# Side-chain swaps in a nanobody against a bacterial LuxR-type helix-turn-helix protein

## The starting design and its fit

The starting design was a nanobody that lay against the helices and adjoining loops of a bacterial HTH luxR-type domain-containing protein.

Target sequence: MSQRMLMTIDDLDKTLIDFVIQEKTNTEMAEKTGYSVGYVKRRLAYLFRLFGVKSKVGLVREIYKFNSY

Starting nanobody: QVQLQESGGGLVQAGGSLRLSCAASGTDSTIYLMGWYRQAPGKEREFVATITYLGSTKYADSVKGRFTISRDNAKNTVYLQMNSLKPEDTAVYYCAVKDSRPPLSSYWGQGTQVTVSS

Predicted starting complex, target first:
């Protein structure tokens, strides 16, 4: 088992990813979730690191990328 | 880890309808992205539709207006309602999911055959 199997995105993370796909601003995300804009920004930065991307555009690309098998 | 069970394929006349289902098991969390791909004989597997955790959808142009993807998060199950079926829709339909573990491992079902006769 790799370390990656112990790290999961939680329900807030899934919601933020959907909001990125919907093109919501960080302020809109904060309003919808009840967290501060600062917290939303930090959580997005964590998600970017976790997915190995540098931007919301990169995040959306990785989300929709399926491996063939 | 994640196991996928597809159902609902079969033989149908052109203009008919089918509903595909795919249940995901082997995880205790809601699957983030669920979808359908299809592969006709001699062709590459192609995208059909996906649905996200909160219900955002994407469709291939060839199926827009005819197919509807939906999900039940409590059951980790994705559905594909296929209406106005055409012979060109004949393919093996594969359920595909991305679980919640980065880099978001992709899991595929074994496929279910859909055959649309003219």
């Amino acid at each position: 088992m790799s370390q990656r199997m112990l790290m999961t995105i939680d329900d807030l993370d899934k919601t933020l990813i959907d909001f990125v796909i919907q093109e919501k601003t960080n302020t809109e995300m904060a309003e919808k979730t009840g967290y501060s804009v600062g917290y939303v920004k930090r959580r997005l930065a964590y998600l970017f690191r976790l997915f190995g991307v540098k931007s919301k555009v990169g995040l959306v690309r990785e989300i929709y990328k399926f491996n063939s098998y | 880890q994640v196991q996928l069970q597809e159902s609902g394929g079969g033989l149908v006349q052109a203009g008919g309808s089918l509903r595909l289902s795919c249940a995901a098991s082997g995880t205790d969390s809601t699957i983030y992205l669920m979808g359908w791909y299809r592969q006709a004989p001699g062709k590459e597997r192609e995208f059909v539709a996906t649905i996200t955790y909160l219900g955002s959808t994407k469709y291939a142009d060839s199926v827009k207006g005819r197919f509807t993807i939906s999900r039940d998060n409590a059951k980790n199950t994705v559905y594909l309602q296929m209406n106005s079926l055409k012979p060109e829709d004949t393919a093996v339909y594969y359920c595909a999911v991305k679980d919640s573990r980065p880099p978001l491992s992709s899991y595929w079902g074994q496929g279910t055959q859909v055959t649309v006769s003219s």

Numbering runs sequentially along each chain rather than by an antibody scheme. All structures, and all judgments of whether a swap helped or harmed binding, were computed rather than measured.

The binder's CDR1 and CDR2 met the target helix bearing Lys14 and Asp18, while CDR3 reached target Ile9, Leu50 and Phe51. Binder Leu33, Tyr37, Ala96, Lys98, Ser106 and Trp108 surrounded target Phe66. Each round was built on, and compared with, the parent sequence, meaning the best design up to that point.

## Round 1: p.Leu33Phe + p.Leu54Tyr + p.Ser100Ala

The swaps p.Leu33Phe + p.Leu54Tyr + p.Ser100Ala were predicted to make the nanobody a far looser binder, and were discarded. Binder Leu33 had rested on target Ile63, Tyr64 and Phe66, Leu54 on Thr15 and Asp18, and Ser100 had hydrogen-bonded to Ile9 and Lys14. The variant could not be placed reliably, leaving the responsible swap unidentified.

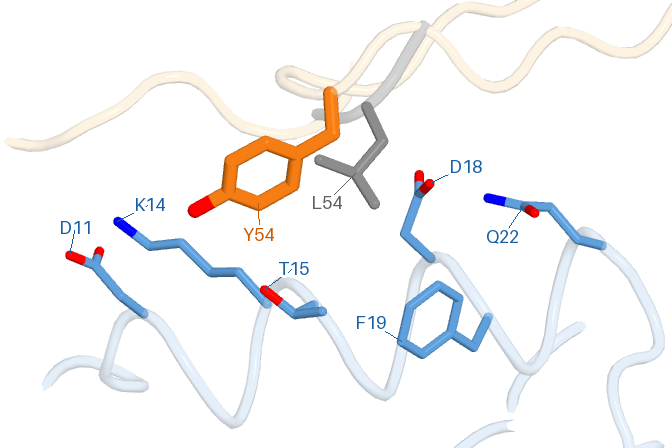
The p.Leu54Tyr swap near target Thr15, Asp18 and Phe19, with old side chains gray, new ones orange and target residues blue in all close-ups. Each close-up shows one of several predicted models, with close polar atoms joined by dashes; some don't hold up in repeat predictions, and the text doesn't count them.

## Round 2: p.Tyr53Phe + p.Ser56Thr

When p.Tyr53Phe + p.Ser56Thr went into CDR2, predicted affinity rose, and the variant became the parent sequence. Binder Phe53 kept tyrosine's contact with target Lys14 and added Asp11. Ser56 had only grazed the target, whereas Thr56 hydrogen-bonded to its Gln22. Threonine's extra methyl group may have steadied the side chain, but this round could not apportion the gain.

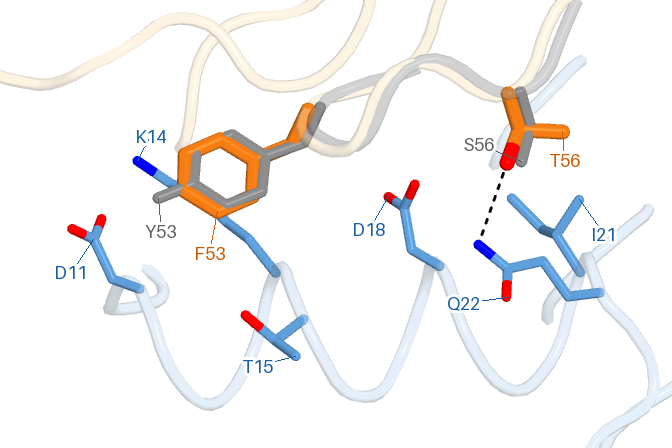
The p.Tyr53Phe + p.Ser56Thr swaps beside target Asp11, Lys14, Asp18 and Gln22.

## Round 3: p.Leu54Val + p.Pro102Arg + p.Leu104Arg

The p.Leu54Val + p.Pro102Arg + p.Leu104Arg variant's modelled grip was looser than before, so the parent sequence stood. Binder Leu54 had spanned target Thr15, Asp18 and Phe19, but the shorter valine reached only Asp18. Arg102 gave up proline's contacts with target Thr8, Ile9 and Leu50. Arg104 stayed on target Phe51 and gained a backbone hydrogen bond to Asn67, though its charge plausibly suited that greasy surface poorly. Binder Tyr32 also shifted off target Ile17 and Asp18.

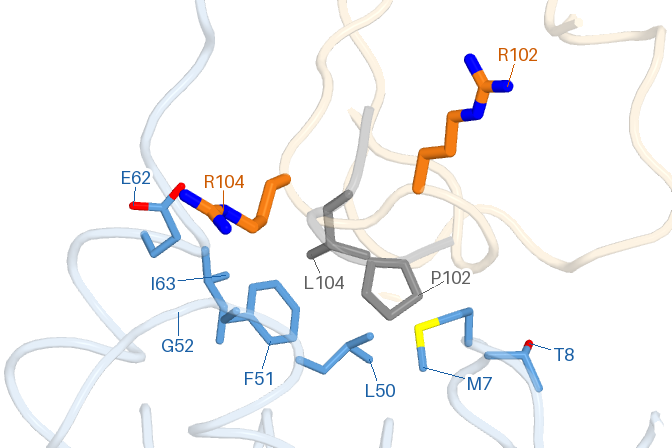
The p.Pro102Arg + p.Leu104Arg swaps with target Thr8, Leu50 and Phe51.

## Round 4: p.Thr52Arg + p.Phe53Trp

Together, p.Thr52Arg + p.Phe53Trp likely made a far looser binder, which was dropped. No dependable complex emerged to replace binder Thr52's hydrogen bond to target Asp18 or Phe53's contacts with Asp11 and Lys14. Although arginine can pair with aspartate, the enlarged neighbours may have crowded the helix.

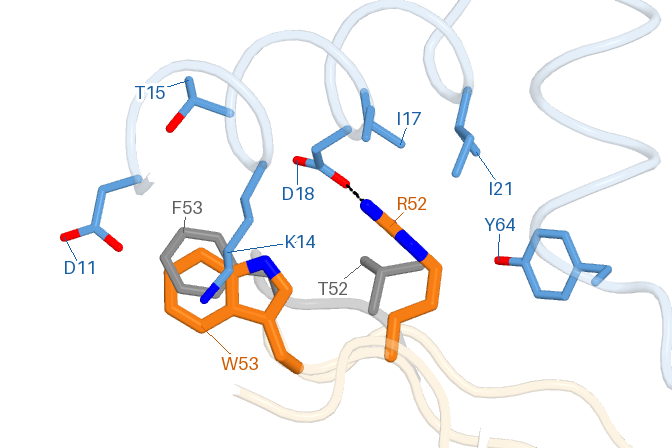
The p.Thr52Arg + p.Phe53Trp swaps facing target Asp11, Lys14 and Asp18.

## Round 5: p.Phe53Tyr

With p.Phe53Tyr in the binder, computed affinity held about level, and phenylalanine was retained. Both rings lay against target Asp11 and Lys14, and tyrosine's added hydrogen bond to Asp11 brought no evident benefit, perhaps because it merely replaced bonds to water. This reversal suggested that Thr56 had supplied most of the gain in round 2.

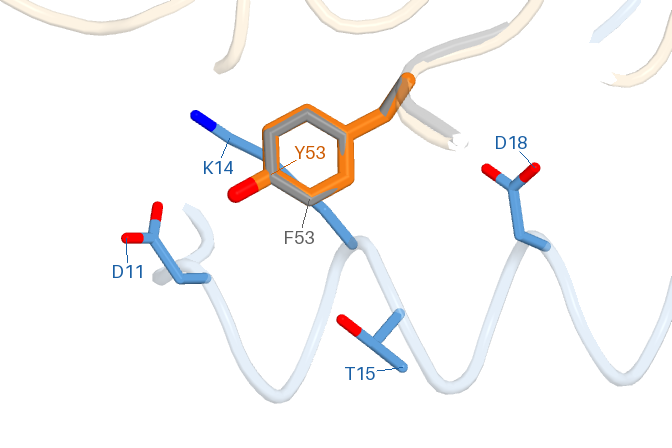
The p.Phe53Tyr swap beside target Asp11 and Lys14.

## Round 6: p.Tyr32Glu

The p.Tyr32Glu variant's predicted hold on the target was far weaker, and it was set aside. Binder Tyr32 had lain against target Lys14, Ile17, Asp18 and Ile63, hydrogen-bonding to Asp18. Glutamate yielded no trustworthy placement, probably because it removed a broad ring from the isoleucines and put negative charge near an aspartate.

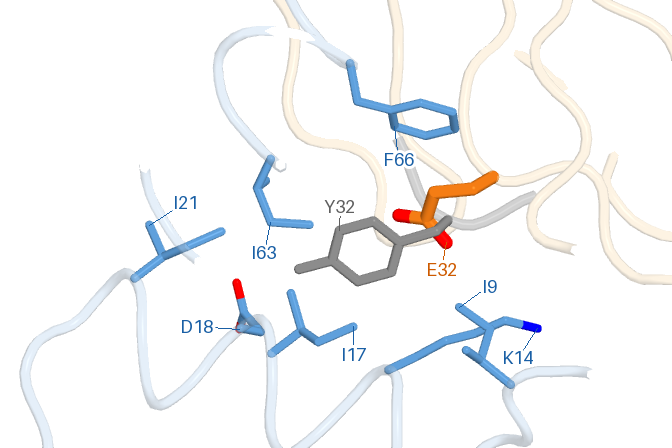
The p.Tyr32Glu swap among target Lys14, Ile17, Asp18 and Ile63.

## Round 7: p.Tyr32His + p.Ser100His + p.Ser106Thr

The combination p.Tyr32His + p.Ser100His + p.Ser106Thr was expected to bind far more loosely and was not kept. Binder His32, smaller and more polar than tyrosine, retained target Lys14 and Ile17 but lost Asp18 and Ile63. His100 touched target Ile9 without serine's backbone bond to it or the bond to Lys14. Thr106 met target Phe66 as serine had, so the histidines seemed the likelier causes.

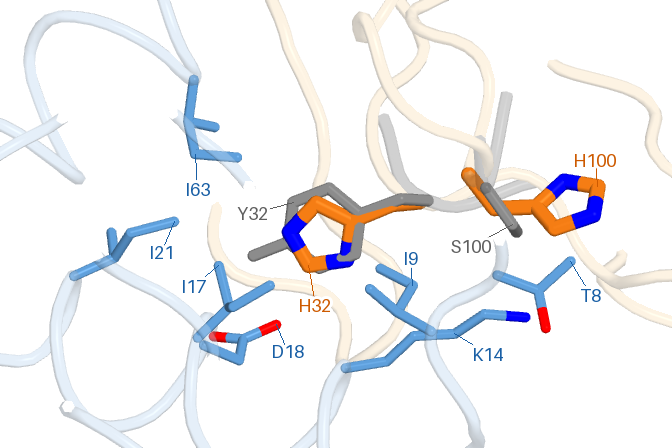
The p.Tyr32His + p.Ser100His swaps near target Ile9, Lys14, Ile17 and Ile63.

## Round 8: p.Ser29Gly + p.Leu54Ile

On introducing p.Ser29Gly + p.Leu54Ile, modelled affinity fell, leaving the parent sequence unchanged. Binder Ser29 had only brushed target Lys14, and glycine made no lasting contact. Ile54 still touched target Asp18 but lost Thr15, Phe19 and the backbone hydrogen bond to Asp18, echoing valine. Binder Tyr32 also parted from that aspartate.

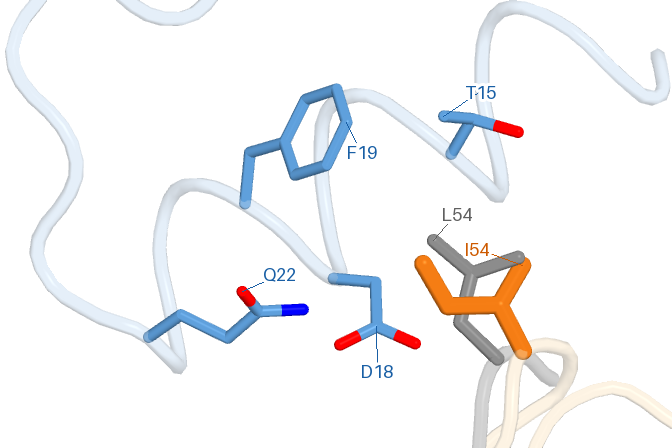
The p.Leu54Ile swap opposite target Thr15, Asp18 and Phe19.

## Round 9: p.Pro102Ser

The p.Pro102Ser variant's computed grip was tighter than before, and it became the parent sequence. Contacts did not readily explain this, since binder Pro102 had touched target Thr8, Ile9 and Leu50, whereas serine made no consistent contact. The loop may have resettled around a small, less constrained residue: Pro103 now covered that patch, and binder Tyr32 and Ser100 gained packing against target Ile9. Tyr32 lost its hydrogen bond to target Asp18, which therefore appeared dispensable.

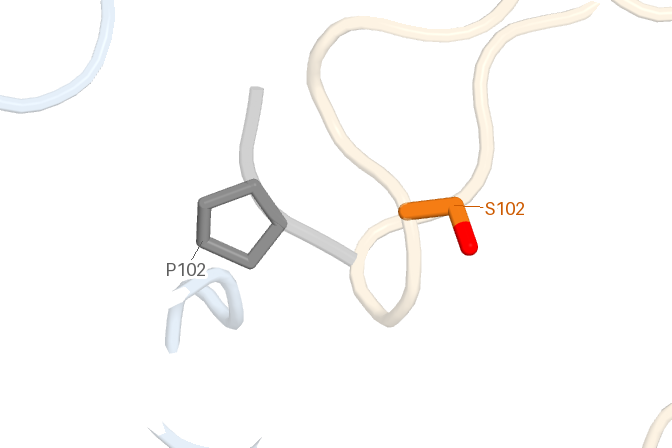
The p.Pro102Ser swap, with the old binder laid onto the new pose and no target residue near enough to draw.

## Round 10: p.Thr56Ser + p.Lys98Ser + p.Arg101Asn

The swaps p.Thr56Ser + p.Lys98Ser + p.Arg101Asn likely loosened binding greatly and were abandoned, with no credible complex obtained. Binder Thr56 had hydrogen-bonded to target Asp18 and Gln22, while Arg101 had scarcely reached Met7 and Thr8. Binder Lys98 had lain on target Phe66 and bonded to the backbone of Glu62, Ile63 and Lys65. Serine lacks that reach and charge, making position 98 the leading, though unproven, suspect.

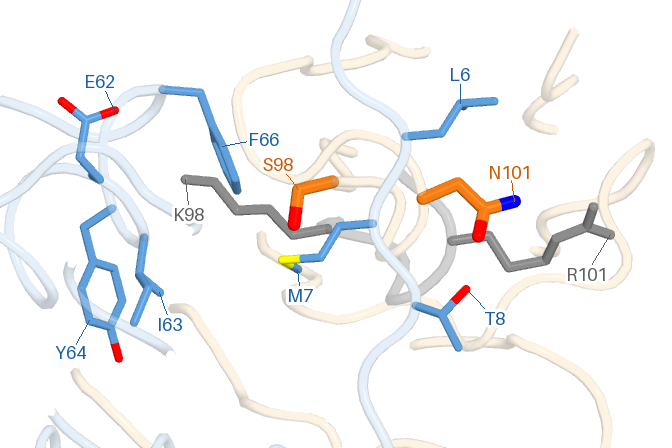
The p.Lys98Ser + p.Arg101Asn swaps with target Met7, Thr8, Glu62, Ile63 and Phe66.

## Round 11: p.Thr52Tyr + p.Gly55Lys + p.Pro103Ile

When p.Thr52Tyr + p.Gly55Lys + p.Pro103Ile were introduced, predicted affinity fell steeply, and none was retained. Binder Thr52 had bonded to target Asp18, Gly55 had skirted it, and Pro103 had covered Thr8, Ile9 and Leu50. The variant's position was too uncertain to interpret, though added bulk near the aspartate or altered loop geometry could each have mattered.

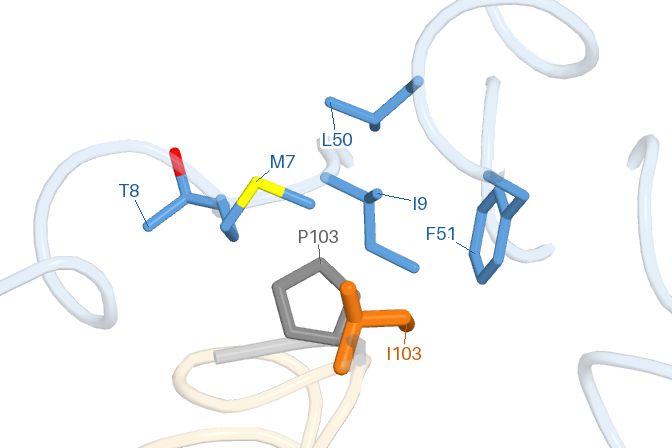
The p.Pro103Ile swap near target Thr8, Ile9 and Leu50.

## Round 12: p.Phe53Thr

The p.Phe53Thr variant's modelled hold was looser, so phenylalanine stayed. The binder's ring had rested on target Lys14, whereas threonine hardly reached Lys14 or Asp18. Given the equivalence of tyrosine and phenylalanine, the position appeared to need a flat surface against the lysine's hydrocarbon stem.

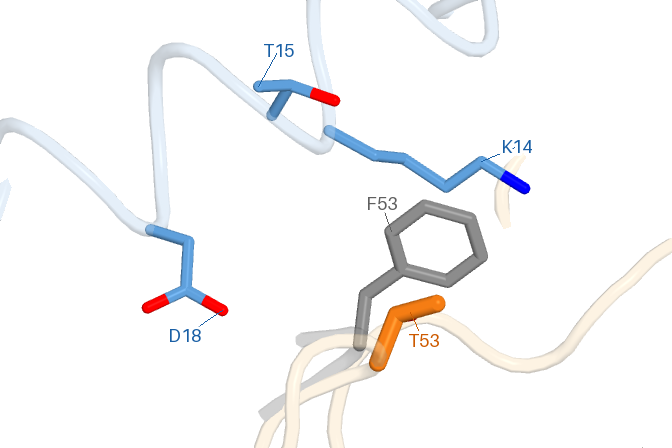
The p.Phe53Thr swap facing target Lys14, Thr15 and Asp18.

## Round 13: p.Ala96Ser

The p.Ala96Ser swap likely made a looser binder and was not carried forward. Both side chains touched target Phe66, but with serine present, binder Lys98 lost its bonds to the backbone of target Glu62 and Ile63. A hydroxyl in this snug, nonpolar spot may have disturbed the neighbouring network.

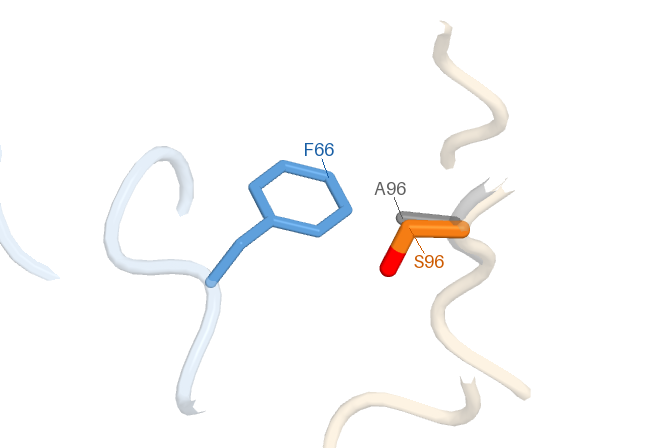
The p.Ala96Ser swap against target Phe66.

## Round 14: p.Leu33Phe + p.Thr56Val + p.Ser100Gly

With p.Leu33Phe + p.Thr56Val + p.Ser100Gly in place, computed affinity rose, giving a new parent sequence. Binder Phe33 kept leucine's partners, target Ile63, Tyr64 and Phe66, while offering a broader aromatic face. Val56 traded threonine's hydrogen bonds for packing on target Gln22, hinting that branched shape mattered more than the hydroxyl. Gly100 shed serine's packing but preserved the backbone bond to target Ile9.

Binder Ser29 also gained a hydrogen bond to target Lys14, and Phe53 gained contact with Asp11 and a backbone bond to Asp18. No single swap could be credited, but Phe33 alone now seemed an unlikely explanation for round 1.

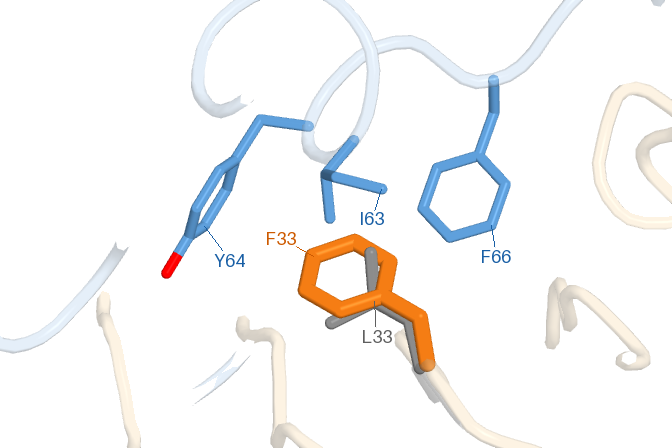
The p.Leu33Phe swap among target Ile63, Tyr64 and Phe66.

## Round 15: p.Thr52Trp + p.Phe53Val

The p.Thr52Trp + p.Phe53Val variant's expected grip was far looser, and the parent sequence remained. The swaps removed the binder hydroxyl bonded to target Asp18 and the ring lying on Asp11 and Lys14, and no convincing complex resulted. Every large replacement for Thr52 had fared this way, suggesting limited room, although each came with other swaps.

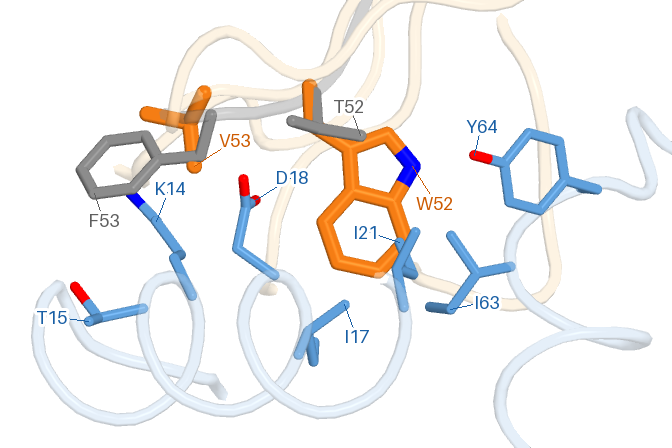
The p.Thr52Trp + p.Phe53Val variant laid onto the earlier design's pose, near target Lys14, Ile17 and Asp18.

## Round 16: p.Leu54Ile

On its own, p.Leu54Ile was predicted to make a far looser binder and was rejected. Isoleucine kept the packing and backbone bond with target Asp18 but again lost Thr15 and Phe19. Hydrogen bonds from binder Ser29 to target Lys14 and from Ser106 to Asn67 also disappeared. Since the isomers are equal in size, leucine's more distant branch point probably supplied the necessary fit.

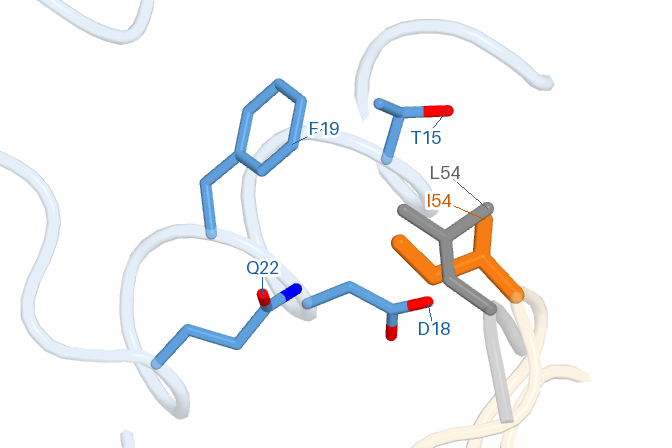
The p.Leu54Ile swap beside target Thr15, Asp18 and Phe19.

## The final design and what the target favored

The best design came from round 14 and carried p.Leu33Phe + p.Tyr53Phe + p.Ser56Val + p.Ser100Gly + p.Pro102Ser relative to the start. It was predicted to bind far better than the starting nanobody, with a confidently modelled interface.

Final nanobody: QVQLQESGGGLVQAGGSLRLSCAASGTDSTIYFMGWYRQAPGKEREFVATITFLGVTKYADSVKGRFTISRDNAKNTVYLQMNSLKPEDTAVYYCAVKDGRSPLSSYWGQGTQVTVSS

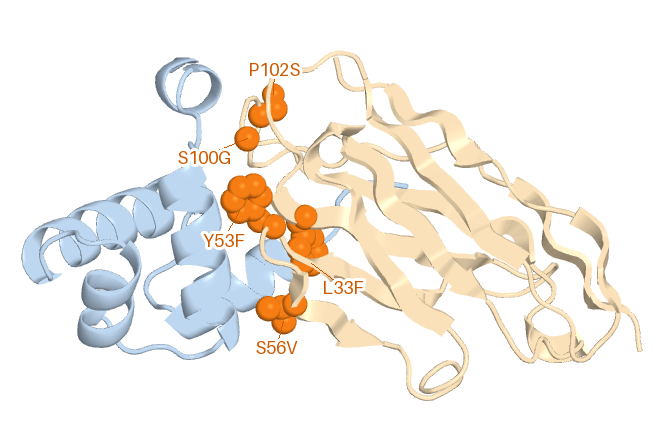
The whole final complex, with the target pale blue, the binder pale orange and side chains differing from the start as orange spheres.

Along the target's Lys14 and Asp18 helix, the predictions favored binder tyrosine at 32, a small hydrogen-bonding threonine at 52, phenylalanine or tyrosine at 53, leucine at 54 and a small branched residue at 56. Around target Phe66, they favored phenylalanine or leucine at binder position 33, alanine at 96 and a lysine at 98 reaching the target backbone. Near target Ile9, Leu50 and Phe51, the preferred CDR3 had glycine or serine at 100 bonding through its backbone, serine at 102, and nonpolar Pro103 and Leu104.

Single swaps argued against an acid at binder position 32, loss of the ring at 53, isoleucine at 54 and a hydroxyl at 96. Combined swaps warned, less conclusively, against bulk at 52 or 100, shortening Lys98, and arginine at 102 or 104. Overall, the predictions favored close-fitting nonpolar surfaces and preserved backbone bonds over additional side-chain hydrogen bonds.